Sequence changes in a minibinder for a bacterial VCBS repeat-containing protein

The target is a VCBS repeat-containing protein from bacteria.

Target sequence: MDEVVWAQQKDITSHLGSEHREVVEQWLASSKLALRVATTIADNSNKEGLAITRKERGKGYHPYYAVGDFNGDRKQDFAIALISNRKRKEPFAIAIFNGPVSKNSVPAYFAEGWDLSDGGLFGDKAGVMAGPFESDNCVILRKRGKKYVMKDCLEE

Starting binder: LPPFIDYQLPAFRFVLKDLPRRGIRISKEERRRIARVIEDLADIDSEDEADAYLLRQLQEILGDRADRVAEAFAAWRAERARARQ

Co-folded model of the target and the binder:
């Protein structure tokens, strides 16, 4: 079996932790949003920026999947980028799930209308940063009370 | 139904993409002030109230460009209304 066929047959959710994959698949099925999980190979057009980002953040960096404690409760949360096959303009969406997750979990944050083709998500202690690689034109999704609010990266 | 922030992302796109595309320059200091305005949108539950608040604040911050901002804002609102149909 050649490497190209092998790579094309990989599950598009194989990069997700198994519990997170189950949550996302259940939520997408029940929500009927016509979105799929975004993947690096199919959906990222900035391979040079990705390579630089991986030098800084490690080889395991995934632009469309971030794991961490985004809301300060010391439980593992995750963020995922999704994409529409139908829209050509700003086709991405971001969902953030607070932990602990179960198969009936729904996002604590969800918004469509993102363009992440040349960038990705970055998780850290302060929340989820999203935007183009190598750019200060990004935003931070940070928990405030029971919801996530969006802040300009320039303020940090 | 998932909770999410309804108005912040469109507002960031308008300020960071639409205004420059229309020739309306925003300084770094103006961007910082506007970012605080957009953060406050998280507490507004009505689209009409959010639009009114955002426009008023943008005109105050961008004073010498206020009329041009209002024209751009009206066009942006019209685009959003068409997209809902």
């Amino acid at each position: 079996m050649d490497e190209v066929v092998w790579a094309q047959q990989k599950d598009i959710t194989s990069h997700l932790g198994s519990e997170h994959r189950e949550v996302v698949e259940q939520w997408l099925a029940s929500s009927k949003l016509a979105l799929r999980v975004a993947t690096t190979i199919a959906d990222n057009s900035n391979k040079e920026g990705l390579a630089i980002t991986r030098k800084e953040r490690g080889k395991g960096y995934h632009p469309y999947y971030a794991v961490g404690d985004f809301n300060g409760d010391r439980k593992q949360d995750f963020a995922i980028a999704l994409i529409s096959n139908r829209k050509r303009k700003e086709p991405f969406a971001i969902a953030i799930f607070n932990g602990p997750v179960s198969k009936n979990s729904v996002p604590a944050y969800f918004a469509e209308g993102w363009d992440l083709s040349d960038g990705g998500l970055f998780g850290d202690k302060a929340g989820v940063m999203a935007g183009p690689f190598e750019s200060d034109n990004c935003v931070i999704l940070r928990k405030r009370g029971k919801k996530y609010v969006m802040k300009d990266c320039l303020e940090e | 139904l998932p909770p999410f922030i309804d108005y912040q992302l469109p507002a960031f796109r308008f300020v960071l993409k639409d205004l420059p595309r229309r020739g309306i320059r925003i300084s770094k200091e103006e961007r910082r002030r506007i970012a605080r305005v957009i953060e406050d949108l998280a507490d507004i539950d009505s689209e009409d109230e959010a639009d009114a608040y955002l426009l008023r604040q943008l005109q105050e911050i961008l004073g010498d460009r206020a009329d041009r901002v209002a024209e751009a804002f009206a066009a942006w609102r019209a685009e959003r209304a068409r997209a809902r149909q």

Every structure and effect reported here was computed by a model rather than measured.

The first candidate was L9K/R36E. In the starting binder, which served as the reference, L9 lay against target G113, W114 and M150, while R36 only grazed target E155. This was a far poorer predicted binder, and the model could not place it reliably. A charge in that nonpolar patch may have been costly, though E36 could also have repelled E155.

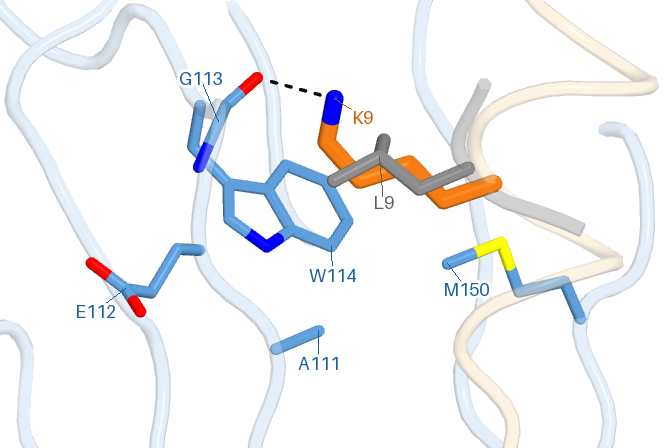
L9K near target G113, W114 and M150, with the old side chain gray, the new one orange and target residues blue. Throughout, dashed lines are the polar contacts of just the one model drawn; some don't hold up in repeat predictions, and the text doesn't count them.

Next came F4Y/E39R. Binder F4 rested on target Y109 and F110, and E39 touched target K151 near the like-charged E155. Predicted binding was about unchanged, so the reference stayed. Y4 contacted target Y109 and K147, and R39 made a salt bridge with E155, apparently trading old contacts for equivalent ones.

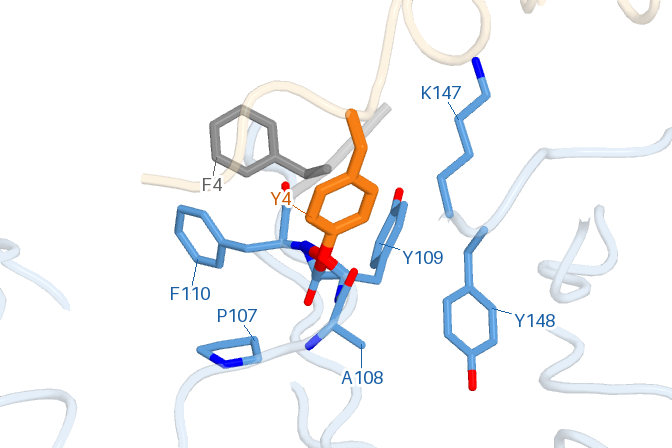
F4Y near target Y109, F110 and K147.

R31Q replaced an arginine in the binder's second helix that hydrogen-bonded to target N137 and the D136 backbone, formed a salt bridge with D152 and leaned on L154. By the model, this candidate was much less likely to bind, and its position was uncertain. Glutamine is shorter and neutral, so it probably could not sustain that network.

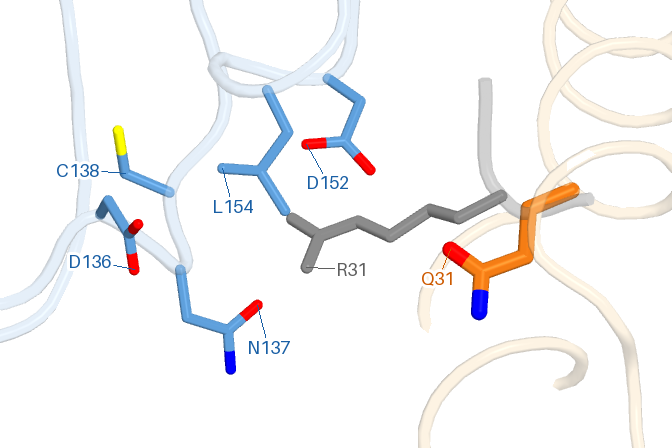
R31Q among target D136, N137, D152 and L154.

F4V removed the binder ring that sat on target Y109 and F110. The result was a better predicted binder and became the reference. V4 only brushed F110, so the contacts do not explain the gain, but a large ring seemed unnecessary in this loop.

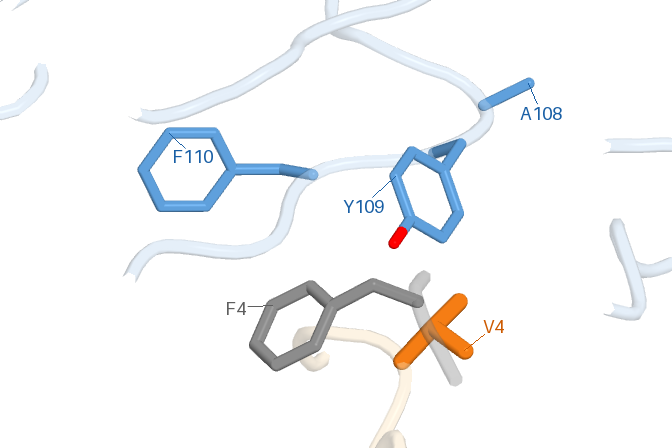
F4V beside target Y109 and F110.

Q8N/A35I/R36N followed. Binder Q8 touched target M150 and hydrogen-bonded to its backbone, A35 sat against target D152 and E155, and R36 skimmed E155. The model judged it far less likely to bind and found no dependable arrangement. Asparagine may have fallen short of M150, or isoleucine may have crowded the acidic loop, but neither was tested alone.

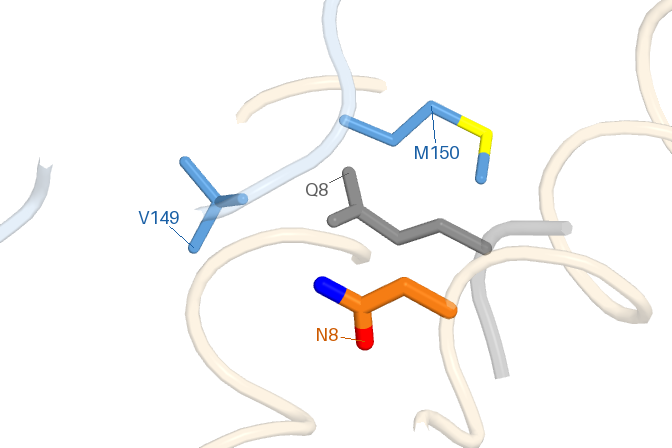
Q8N beside target V149 and M150.

In D6L/R31F, the binder gave up D6, which hydrogen-bonded to target Y109, and R31, with its links to target D136, N137, D152 and L154. This was a much poorer predicted binder, with no trustworthy placement. Neither new side chain can make those polar bonds. Losing the arginine might have sufficed, given R31Q, so the cost of D6L remained unknown.

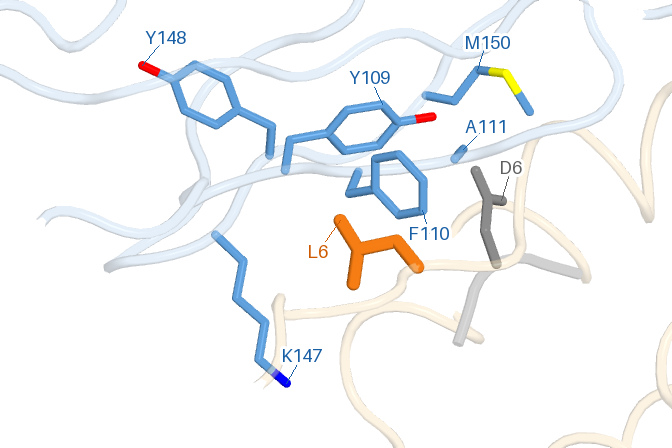
D6L near target Y109, F110 and M150.

P10A/F12W/R84S changed two binder residues without lasting target contacts, plus F12, which lay on target V139, M150, K151 and D152. It was more likely to bind, by the model, and all three replacements entered the reference. W12 kept those partners except K151. Binder P3 and V4 settled onto target E112 and F110, respectively, and V4 made a backbone hydrogen bond with E112, while R31 lost its bond to N137. The larger ring may have filled its site better, or removing proline may have relaxed the first helix.

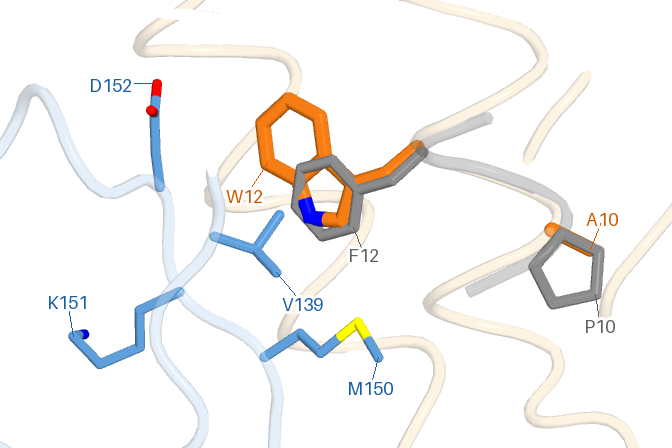
F12W and P10A, with target V139, M150, K151 and D152.

D6E/E39D lengthened one acidic side chain and shortened another. Binder D6 touched target Y109 and M150 and hydrogen-bonded to Y109, while E39 formed a salt bridge with target K151, close to E155. The candidate was a far poorer predicted binder whose placement was unresolved. Both charges were preserved, so altered reach at one or both positions was a plausible cause.

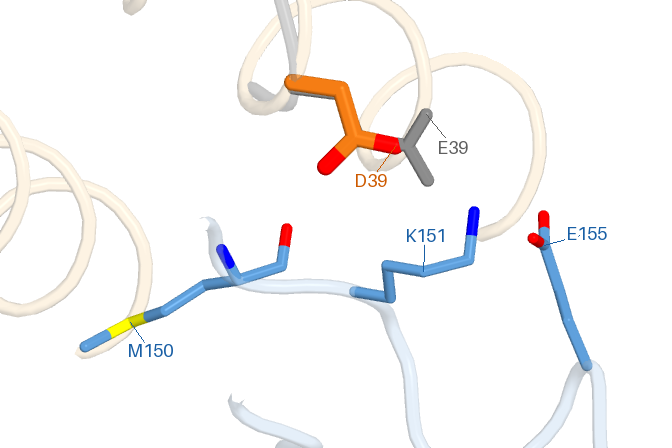
E39D, laid onto the reference's pose, near target M150, K151 and E155.

A35S added a hydroxyl to a binder alanine that nestled against target D152. The model rated this less likely to bind, and it was dropped. S35 hydrogen-bonded to target E155 and the D152 backbone, and binder Q8 gained contacts with target Y148 and V149. The added bonds leave the decline unexplained, although serine favors helices less than alanine and must shed water to pair.

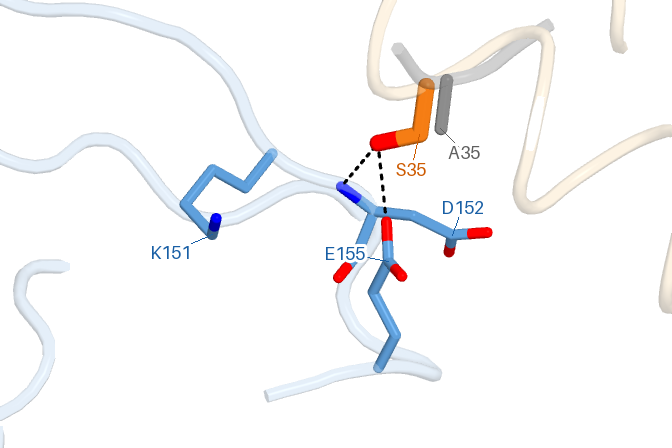
A35S beside target K151, D152 and E155.

L1G/L16F altered binder L1, which scarcely reached target S31, and L16, which touched target N137. A better predicted binder resulted, and it took over as the reference. Neither new residue held a steady target contact, but binder R13 gained a salt bridge with target E90 and R31 regained its bond to N137. The benefit was probably indirect and could have come from either replacement.

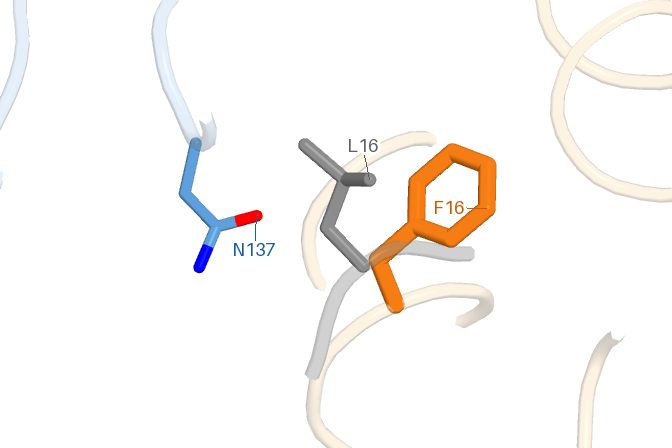
L16F near target N137.

V4F/I5Y put two rings in the binder's opening loop. V4 lay on target F110 and hydrogen-bonded through its backbone to E112, which binder I5 also touched. This was a poorer predicted binder. F4 reached target L33 and kept F110 and the backbone pairing, but Y5 had no lasting partner and binder P3 left E112. The bulk may have unseated part of the loop.

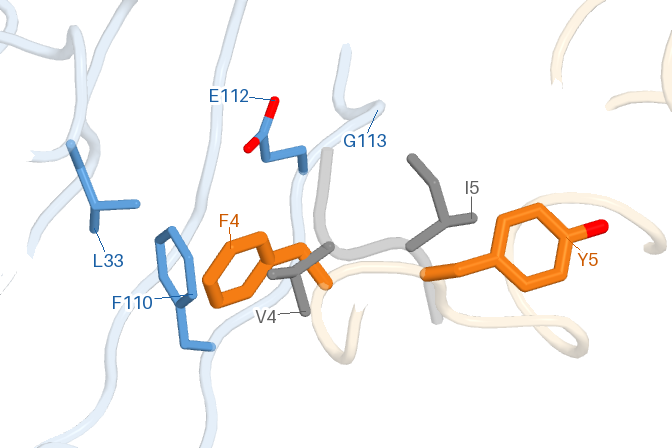
V4F and I5Y near target L33, F110 and E112.

V4F/L9R again replaced the binder valine at target F110 and E112, this time along with the leucine on target W114 and M150. By the model, binding was much less likely. F4 added a contact with target A111, and R9 kept the leucine's partners while forming a salt bridge with target E90, but binder R31 lost its bond to the D136 backbone. As with L9K, a charge at position 9 was a suspect, though V4F may have contributed.

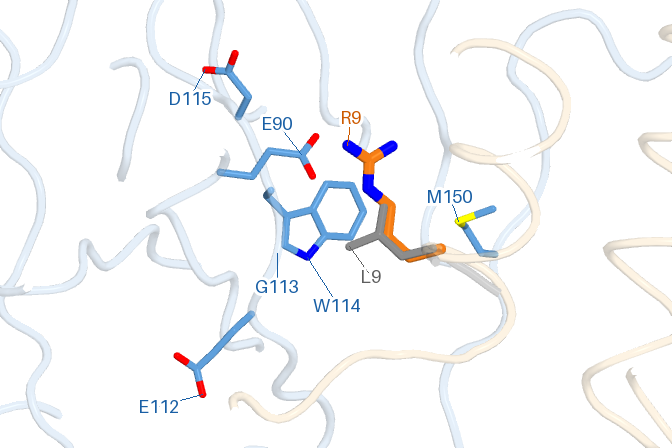
L9R near target E90, W114 and M150.

L9D changed only that binder leucine against target W114 and M150. It was a far poorer predicted binder, and the model could not settle on a complex. This isolated the position and, with the lysine and arginine candidates, suggested that the patch needs a nonpolar partner and tolerates neither charge.

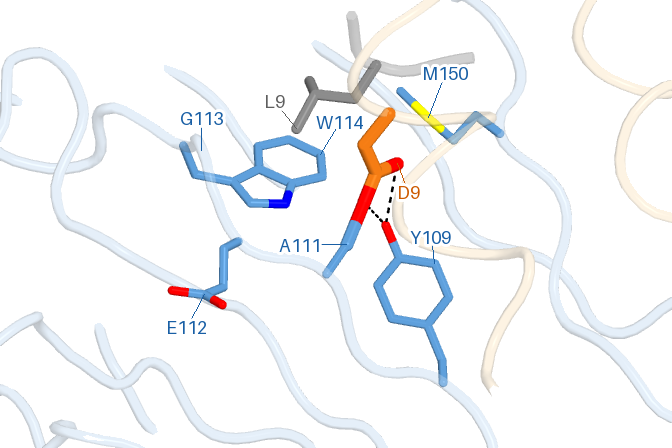
L9D near target G113, W114 and M150.

W12Y exchanged the binder tryptophan resting on target V139 and M150. The candidate was less likely to bind, by the model. Y12 kept both partners and added target D152, so the contacts alone do not account for the loss. Tryptophan's broader ring probably covered the site better, consistent with the earlier gain that included F12W.

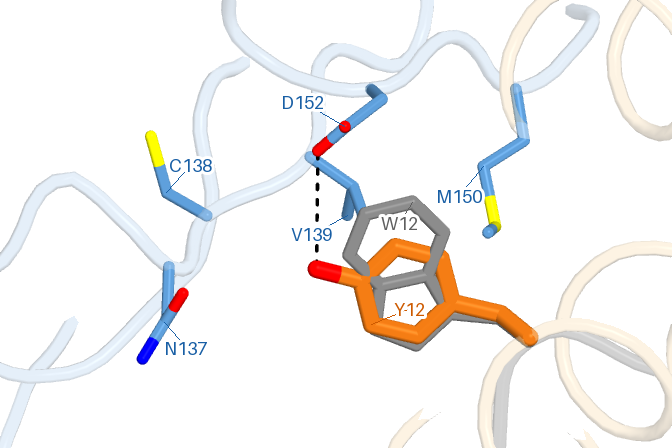
W12Y among target V139, M150 and D152.

V4N/A42M replaced the binder valine at target F110 and E112, and A42, which touched target V149 and made a backbone hydrogen bond to K147. It came out a poorer predicted binder. N4 added a bond to the F110 backbone. M42 kept V149 and reached target R144 but lost the K147 bond, and binder D6 no longer lay against target Y109. Either a polar group on F110 or extra bulk at V149 might have been responsible.

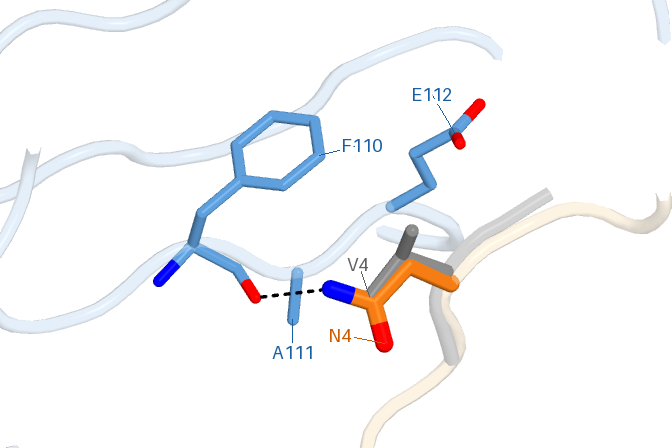
V4N beside target F110, A111 and E112.

E39D/E49R shortened the binder glutamate paired with target K151 and reversed the charge at binder position 49, which had no stable target contact. The model found it more likely to bind, making it the new reference. D39 formed salt bridges with both target R144 and K151, though it sat near E155, and binder K28 gained contact with target L154. R49 made no steady contact. The double bridge offered a likely reason, but E39D was not isolated. Its success here cast suspicion on D6E in the earlier pairing, although the reference had since changed.

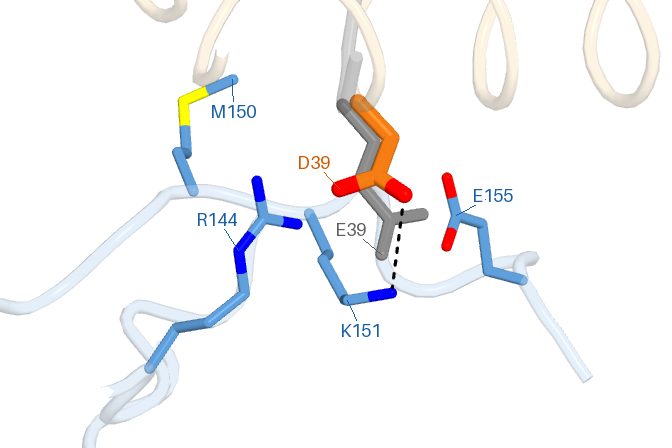
E39D among target R144, K151 and E155.

That candidate was the best overall, carrying L1G/F4V/P10A/F12W/L16F/E39D/E49R/R84S. It was a far better predicted binder than the start, with a confidently modelled interface.

Final binder: GPPVIDYQLAAWRFVFKDLPRRGIRISKEERRRIARVIDDLADIDSEDRADAYLLRQLQEILGDRADRVAEAFAAWRAERARASQ

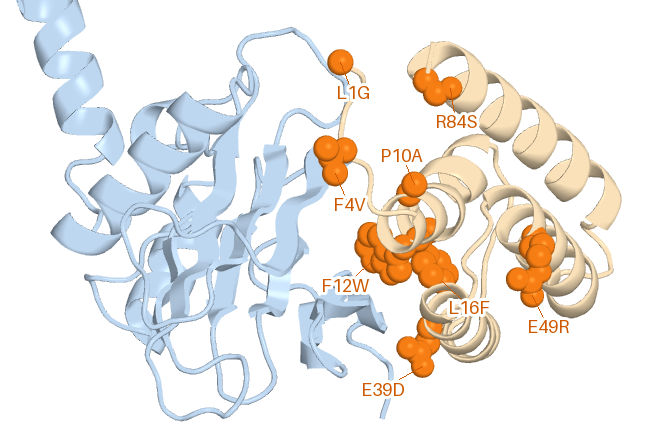
The whole final complex, with the target pale blue, the binder pale orange and side chains that differ from the start as orange spheres.

For this target, the predictions favored a nonpolar core of binder L9 on target W114 and M150 and binder W12 on target V139 and M150, with arginine at binder 31 tying together target D136, N137 and D152. These positions had the clearest support from single replacements. The model also preferred compact valine at binder 4, on target F110 with its backbone paired to E112, and alanine at binder 35 against target D152.

Around that core, the favored design used binder D39 and D43 to meet target R144, with D39 also reaching K151, and binder R13 to meet target E90. Binder D6 and Q8 hydrogen-bonded to target Y109 and the M150 backbone, respectively, and looked worth keeping, though they were only changed in combinations. The predictions argued against charge at binder 9, losing arginine at 31, tyrosine at 12, serine at 35 and, less firmly, added bulk in the opening loop.